User: A tyrosine among methionines marks one face of the target, a TIGR03067 domain-containing protein from Longimicrobium. I have a nanobody to mutate against it, with residues numbered sequentially along each chain.

Target: MPDRASAMLRALAGNWRLDPARPELEAVFGDVALTITPGGEVLYAMRDGSAAVELHAVVVIENGRAWMDAGGGEMSPLVLTDDGFLLMDEGEAQAAFVRAR

Starting nanobody: QVQLQESGGGLVMTGGSLRLSCAVSGRTSAARTYAWFRQAPGKEREFVSGMMLMFNLTYSADSVKDRFTISRDKTKNTVYLQMNSLKPEDTAVYYCAASVRVVGGSLAKPENYDYWGQGTQVTVSS

This is the structural model for those sequences.
């Protein structure tokens, strides 16, 4: 039983940044990097101009699905694609992340 | 694509309270950050308070942080500024602004906001 949620969290864990092949995403989401721990903690790091902001969220696993819960009242669906993108829906936009080193 | 209309300004005595409203219409799902700015005669427009929707985080300029609170009613598509303990130096035109970006450490920069209301006058008398 353990552990589809733990397996999902391990699959999501790592460092992510916006897909550089899609430069329009930075116009919507800023210069964003995510660090996801195996425990499901999310560090959402955003640089906008000279400022850097680090915000915290958590991954929620429920009914075999993943969301980012940033505290905004609605959780953002997270999908890890077969080709290694992490997709995050936020309102009418979708961020696409690739693994960073 | 996002339209903003402020209301609720007026004349108030020192120590009083007002709540400003900003009605948001159009493609409201495109907005990710809201803020209030103000401009007194002869001064530059200055940041008052802002809200990042994704994180439900707010902050206010140091000069107002103990007295002013930004909030939002998603059901009504309305952003508010609750202003308490008003002072004569709070006299200004107050503007609602929206950004289609997740604006973080640059919330105070007017250039990061894509849409602006027409403004509502607040006058605080002695």
């Amino acid at each position: 039983m353990p552990d589809r949620a733990s397996a999902m969290l391990r699959a999501l864990a790592g460092n992510w940044r916006l897909d550089p092949a899609r430069p329009e995403l930075e116009a919507v989401f800023g210069d964003v990097a995510l660090t996801i721990t195996p425990g499901g903690e999310v560090l959402y790091a955003m640089r906008d101009g000279s400022a850097a902001v680090e915000l915290h969220a958590v991954v929620v696993i429920e009914n075999g699905r993943a969301w980012m819960d940033a505290g905004g009242g609605e959780m953002s669906p997270l999908v890890l694609t077969d080709d290694g993108f992490l997709l995050m829906d936020e309102g009418e936009a979708q961020a696409a992340f690739v693994r960073a080193r | 694509q996002v339209q903003l209309q402020e209301s609720g300004g007026g004349l108030v005595m020192t120590g009083g309270s007002l709540r400003l409203s900003c009605a948001v219409s159009g493609r409201t799902s495109a907005a990710r950050t809201y803020a209030w700015f103000r401009q007194a005669p002869g001064k530059e427009r200055e940041f008052v308070s802002g809200m990042m929707l994704m994180f439900n985080l707010t902050y206010s300029a140091d000069s107002v942080k103990d007295r002013f609170t930004i909030s939002r009613d998603k059901t009504k598509n309305t952003v508010y500024l609750q202003m308490n303990s008003l002072k004569p130096e709070d006299t200004a035109v107050y503007y609602c602004a929206a950004s289609v970006r997740v604006v973080g450490g640059s919330l105070a920069k007017p250039e990061n906001y894509d849409y602006w209301g027409q403004g509502t006058q607040v006058t605080v008398s002695s």

Advisor: All structures and binding effects here are computed, not measured, and may be mistaken.

User: The first round mutates Gly104 to Phe and Leu107 to Asn, both in CDR3. Is that worth pursuing for binding?

Advisor: Yes, it is predicted to bind far better and becomes the current lead. The starting nanobody has no reliable placement. Now Phe104 rests against target Met46, Asp48 and Val53, while Asn107 only grazes Asp48. A ring covering greasy side chains plausibly anchors the loop, though neither mutation is tested alone.

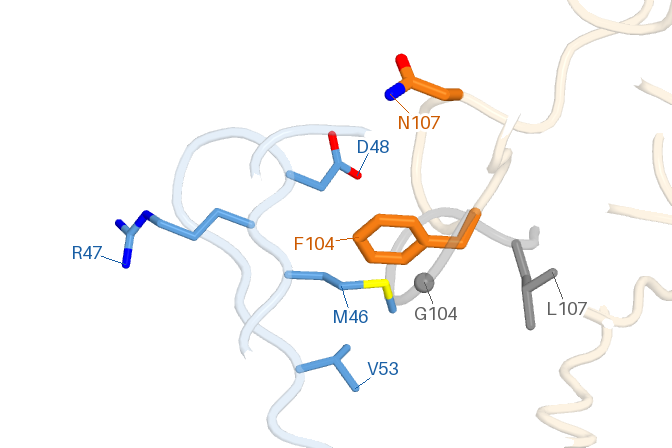
Gly104 to Phe and Leu107 to Asn near target Met46, Asp48 and Val53, with old side chains gray, new ones orange and target residues blue. Throughout, dashed lines are the polar contacts of just the one model drawn; only those that persist from model to model count as bonds in the text.

User: Say whether Asn56 to Thr in CDR2, with Phe104 to Val, raises binding.

Advisor: It doesn't; predicted binding falls sharply. Either residue at 56 just brushes target Gly71 and Gly72. Val104 loses target Met46 and Val53, probably because it is too short.

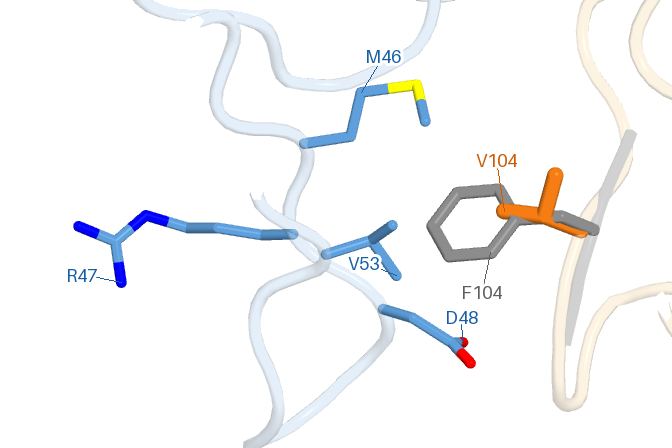
Phe104 to Val, with target Met46, Asp48 and Val53.

User: Rate Arg32 to Gly in CDR1, with Leu57 to Val in CDR2, as positive, negative or null for affinity.

Advisor: Strongly negative, most likely. The model can no longer place the nanobody reliably. In the current lead, Arg32 lies against target Val28 and Phe29 and binds Glu90 through a salt bridge and a hydrogen bond to its backbone. Leu57 meets target Leu55. Either loss could matter.

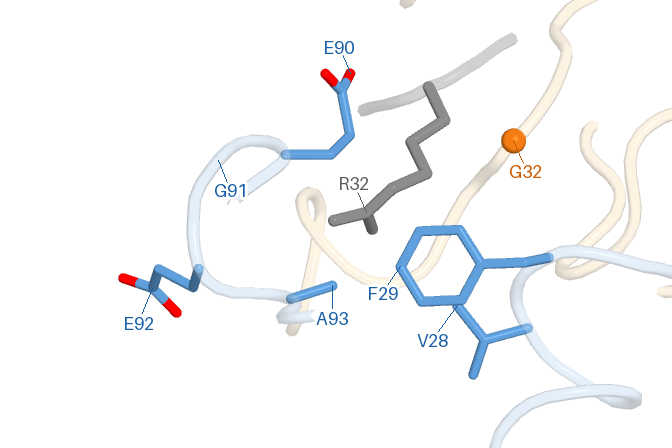
Arg32 to Gly, with target Val28, Phe29 and Glu90.

User: Is Arg27 to Asn in CDR1, with Gly105 to His in CDR3, neutral for binding?

Advisor: Yes, about neutral in the prediction, so the current lead stays. Position 27 gives up its salt bridge to target Glu92, and His105, like the glycine, hardly reaches target Asp48. The bridge may be dispensable, or offset by new contacts from the nanobody's Ser106 to target Asp48 and Gly49.

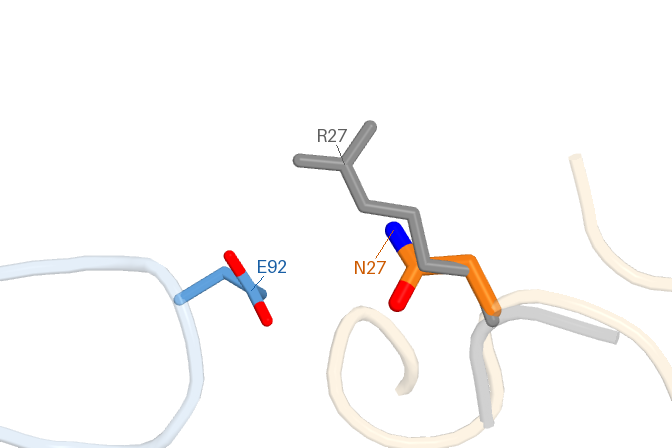
Arg27 to Asn, with target Glu92.

User: Does Arg32 to Trp, with Phe55 to Tyr in CDR2, outperform the current lead?

Advisor: No, it is predicted to underperform badly, with no dependable docking. Tryptophan cannot reproduce the salt bridge to target Glu90. Phe55 nestles among target Tyr44, Leu55 and Ala70, where an added hydroxyl may not fit. The two effects can't be separated.

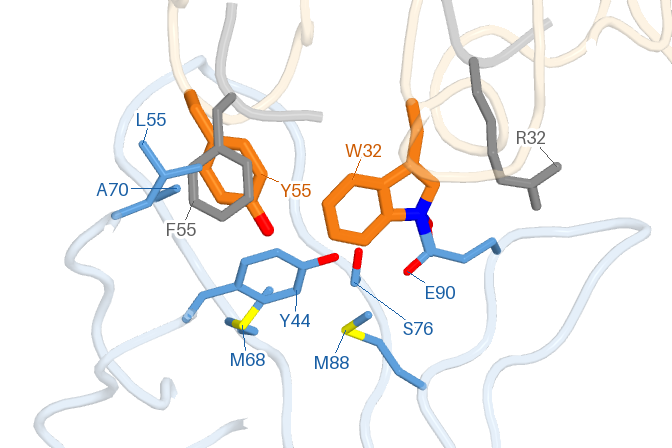
Phe55 to Tyr and Arg32 to Trp, with target Tyr44, Leu55, Ala70 and Glu90.

User: Is Val102 to Ala with Ser106 to Thr, both in CDR3, worse than the current lead?

Advisor: No, it is computed as roughly equivalent, and isn't adopted. Ala102 still touches target Phe29 and keeps the backbone-to-backbone hydrogen bond with Val28, which needs no particular side chain. Thr106 retains a hydroxyl and serine's hydrogen bonds to target Asp48.

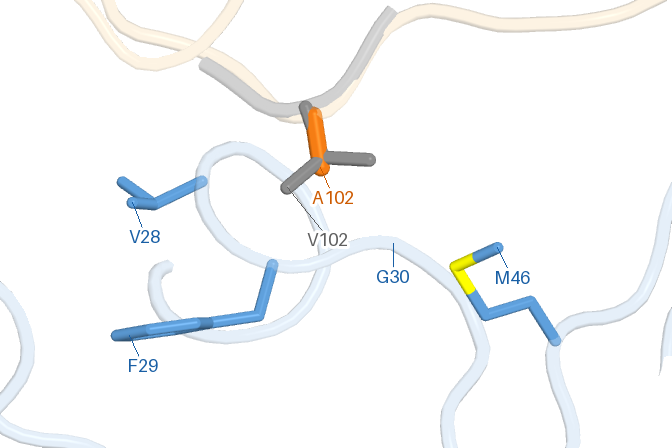
Val102 to Ala, with target Val28 and Phe29.

User: Is Leu57 to Tyr with Val102 to Thr worth pursuing?

Advisor: Yes, it is predicted to bind better and becomes the current lead. Tyr57 keeps target Leu55 and adds Val53, while Thr102 repeats valine's contacts. Broader coverage of the hydrophobic strand may explain the gain, but tyrosine isn't tested alone.

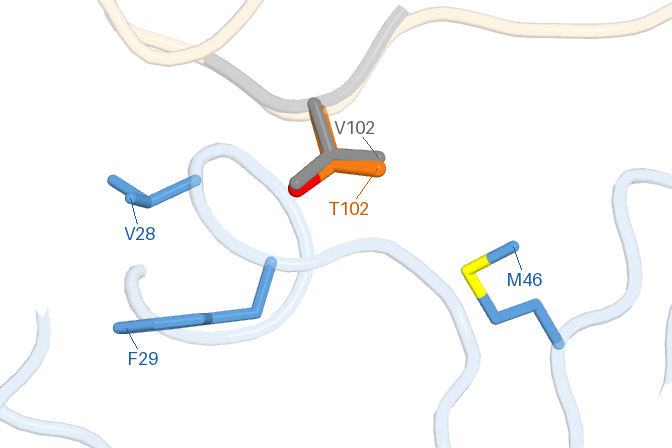
Val102 to Thr, with target Val28, Phe29 and Met46.

User: Say whether Ser29 to Ile in CDR1, with Arg101 to Leu in CDR3, raises binding.

Advisor: It doesn't; modelled binding drops steeply. Ile29 touches target Gly91 and Glu92 but lacks serine's hydrogen bond to Glu92. Leu101 keeps target Val28 and loses Ala27. Swapping polar groups for greasy ones probably suits this acidic target poorly.

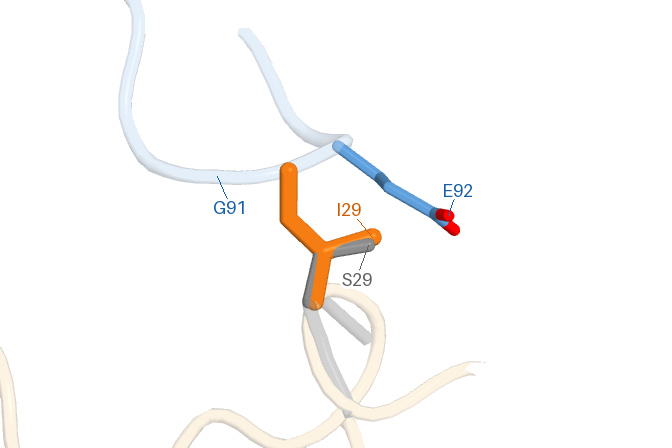
Ser29 to Ile, with target Gly91 and Glu92.

User: Rate Tyr34 to Val in CDR1, with Asn56 to Glu, for affinity.

Advisor: Positive, most likely, and this becomes the current lead. Neither residue at 34 makes steady target contact, while Glu56 settles against target Gly72. Elsewhere, the nanobody's Met52 gains target Tyr44, and framework Arg72 hydrogen-bonds to the backbone of target Gly72. Framework Lys74 trades its salt bridge with target Glu74 for contact with Gly73. The benefit may come from this resettling.

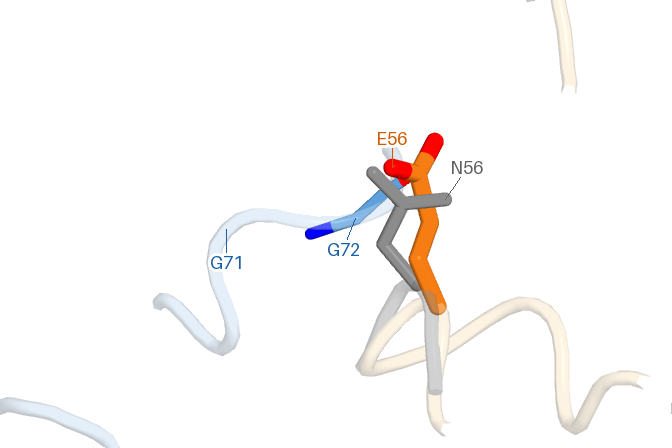
Asn56 to Glu, with target Gly71 and Gly72.

User: Is Tyr57 to Trp with Phe104 to Leu a neutral change?

Advisor: No, it is predicted to be very detrimental. Trp57 spreads onto target Val32, Tyr44 and Met46, but the nanobody shifts, and Leu104 keeps only Met46 of phenylalanine's partners. The larger ring may displace a better overall fit.

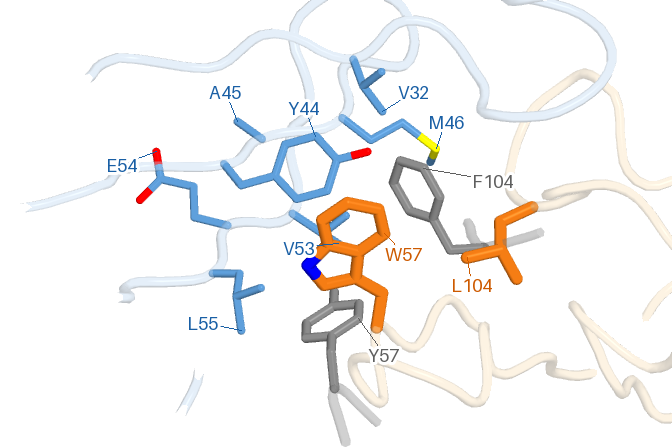
Tyr57 to Trp and Phe104 to Leu, with target Val32, Tyr44, Met46, Val53 and Leu55.

User: Does Ser29 to Asn with Phe55 to Val outperform the current lead?

Advisor: No, it falls far short in the prediction. Asn29, though polar, loses the hydrogen bond to target Glu92. Val55 loses target Ala57, and the nanobody's Met52 and Met54 let go of target Tyr44 and Met68. A smaller side chain may underfill this hydrophobic patch.

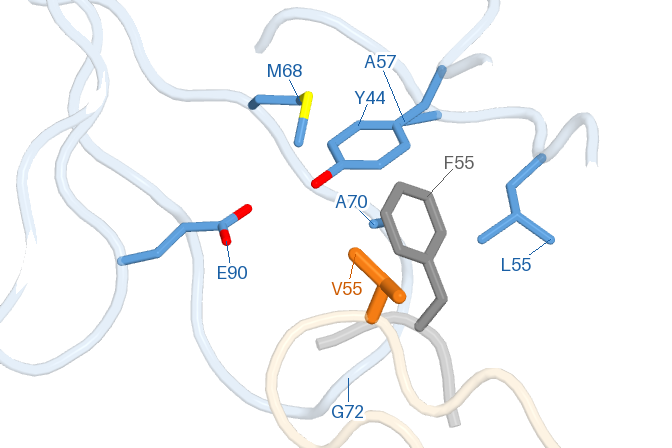
Phe55 to Val, with target Tyr44, Leu55, Ala57 and Ala70.

User: Is Met52 to Pro in CDR2, with Phe104 to Tyr, worse than the current lead?

Advisor: Yes, far worse, as modelled. Pro52 loses methionine's contacts with target Tyr44 and Met46. Tyr104 keeps Met46 but leaves target Arg47, Asp48 and Val53, suggesting that an aromatic ring alone isn't enough, although proline could also disturb the fit.

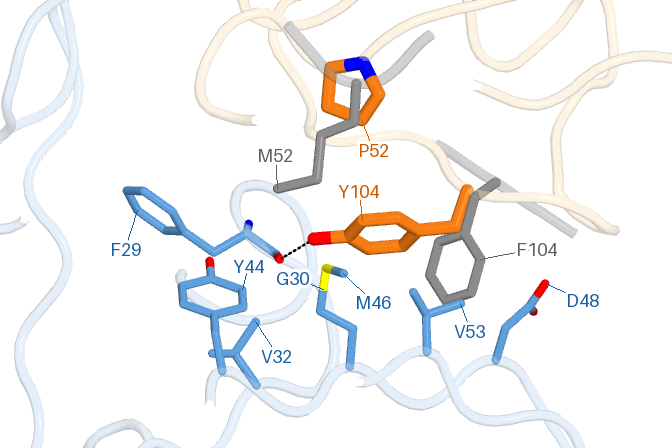
Phe104 to Tyr and Met52 to Pro, with target Tyr44, Met46, Asp48 and Val53.

User: Is Thr102 to His with Phe104 to Leu worth pursuing?

Advisor: No, it is expected to bind worse. His102 adds target Met46 and a hydrogen bond to Glu90, and Leu104 keeps most of phenylalanine's partners. The nanobody's Arg27 and Ser29 stop pressing against target Glu92, but the contacts don't clearly explain the decline.

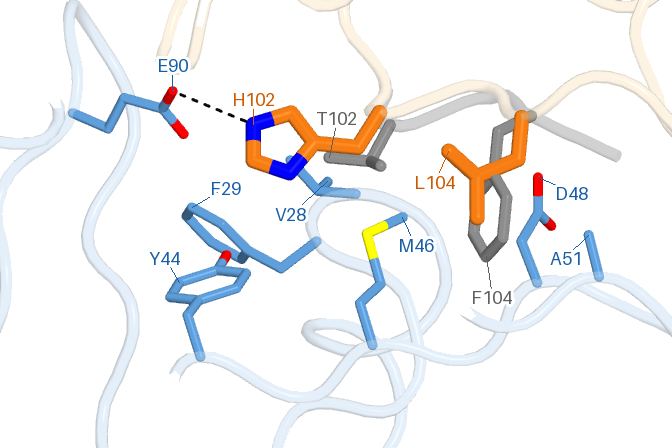
Phe104 to Leu and Thr102 to His, with target Phe29, Met46, Asp48 and Glu90.

User: Say whether Gly105 to Lys with Ser106 to Asp raises binding.

Advisor: It doesn't; predicted binding is much lower. Lys105 leans on target Asp48, but Asp106 loses serine's hydrogen bonds to that residue and makes no lasting contact. Repulsion between the two carboxylates is a plausible cause.

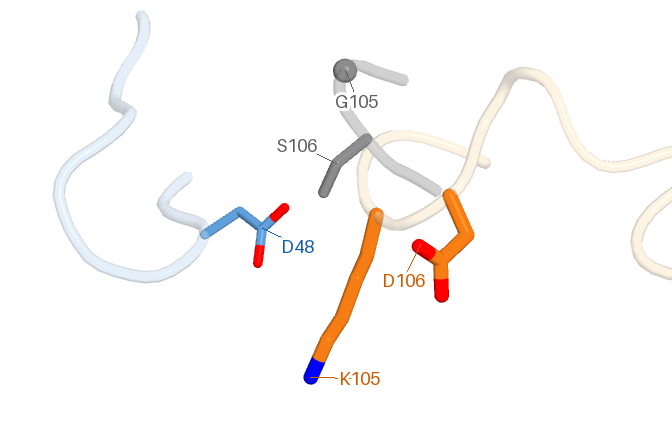
Ser106 to Asp and Gly105 to Lys, with target Asp48.

User: Rate Ser29 to Pro with Thr102 to Pro for affinity.

Advisor: Strongly negative, most likely. Proline has no backbone NH, and Pro102 loses the hydrogen bond to target Val28 while still touching Phe29. Pro29 leaves target Glu92, and the nanobody's Arg27 loses its salt bridge there too.

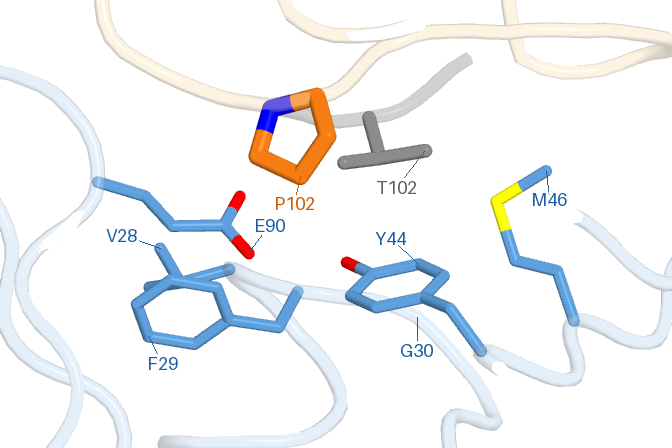
Thr102 to Pro, with target Val28 and Phe29.

User: Is Met54 to Ser with Phe55 to Leu, both in CDR2, neutral?

Advisor: No, it is computed to be highly detrimental. Met54 lies against target Met68, Met88 and Glu90 and pairs backbones with Gly72, whereas serine only skims Glu74 and Glu90. Leu55 in the nanobody keeps target Tyr44 and Leu55 but loses Ala57 and Ala70. Both probably leave hydrophobic surface uncovered.

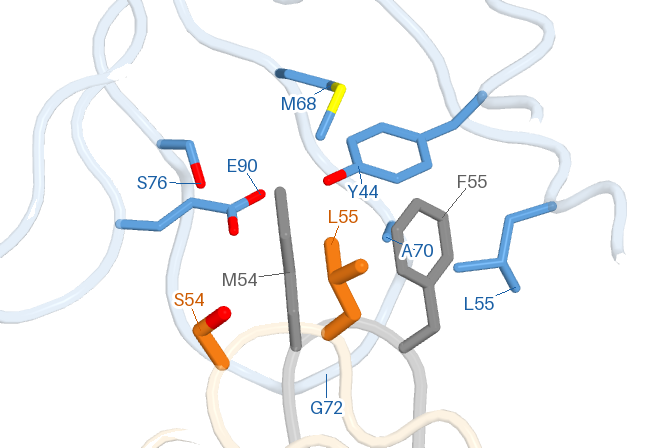
Phe55 to Leu and Met54 to Ser, with target Tyr44, Leu55, Met68 and Ala70.

User: Which design comes out best overall?

Advisor: The one carrying Tyr34 to Val, Asn56 to Glu, Leu57 to Tyr, Val102 to Thr, Gly104 to Phe and Leu107 to Asn. It is predicted to bind far better than the start, with a confidently modelled interface.

Final nanobody: QVQLQESGGGLVMTGGSLRLSCAVSGRTSAARTVAWFRQAPGKEREFVSGMMLMFEYTYSADSVKDRFTISRDKTKNTVYLQMNSLKPEDTAVYYCAASVRTVFGSNAKPENYDYWGQGTQVTVSS

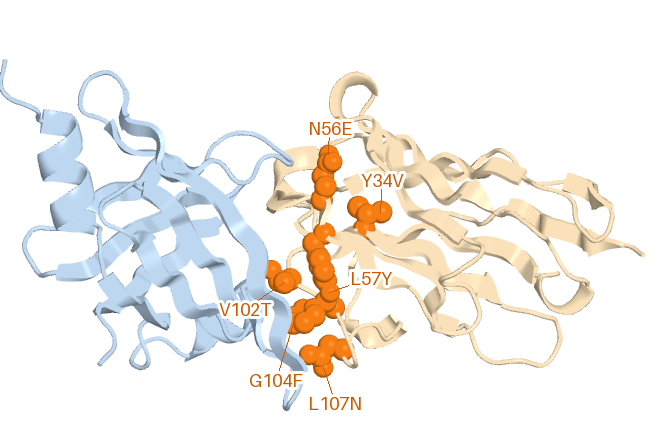
The whole final complex, with the target pale blue, the nanobody pale orange and side chains that differ from the start as orange spheres.

User: What does this target want from a binder?

Advisor: The predictions favor hydrophobic coverage of its strands, though mutations come in pairs, so single-position preferences are inferences. Phe104 covers target Met46 and Val53, Phe55 sits among target Tyr44, Leu55, Ala57 and Ala70, and Tyr57 spans target Val53 and Leu55. Flexible Met52 and Met54 meet the target's tyrosine and methionines.

Around that core, they favor polar partners for acidic residues: Arg32 for target Glu90, Ser29 for target Glu92, and serine or threonine at 106 for target Asp48. Position 102 suits a small residue whose backbone can bond to target Val28. Arg27 appears more negotiable.

They disfavor shrinking either phenylalanine or giving it a hydroxyl, tryptophan at 57, an acid at 106, and proline at 29, 52 or 102. Extra contacts at one position don't guarantee better predicted binding if the surrounding fit loosens.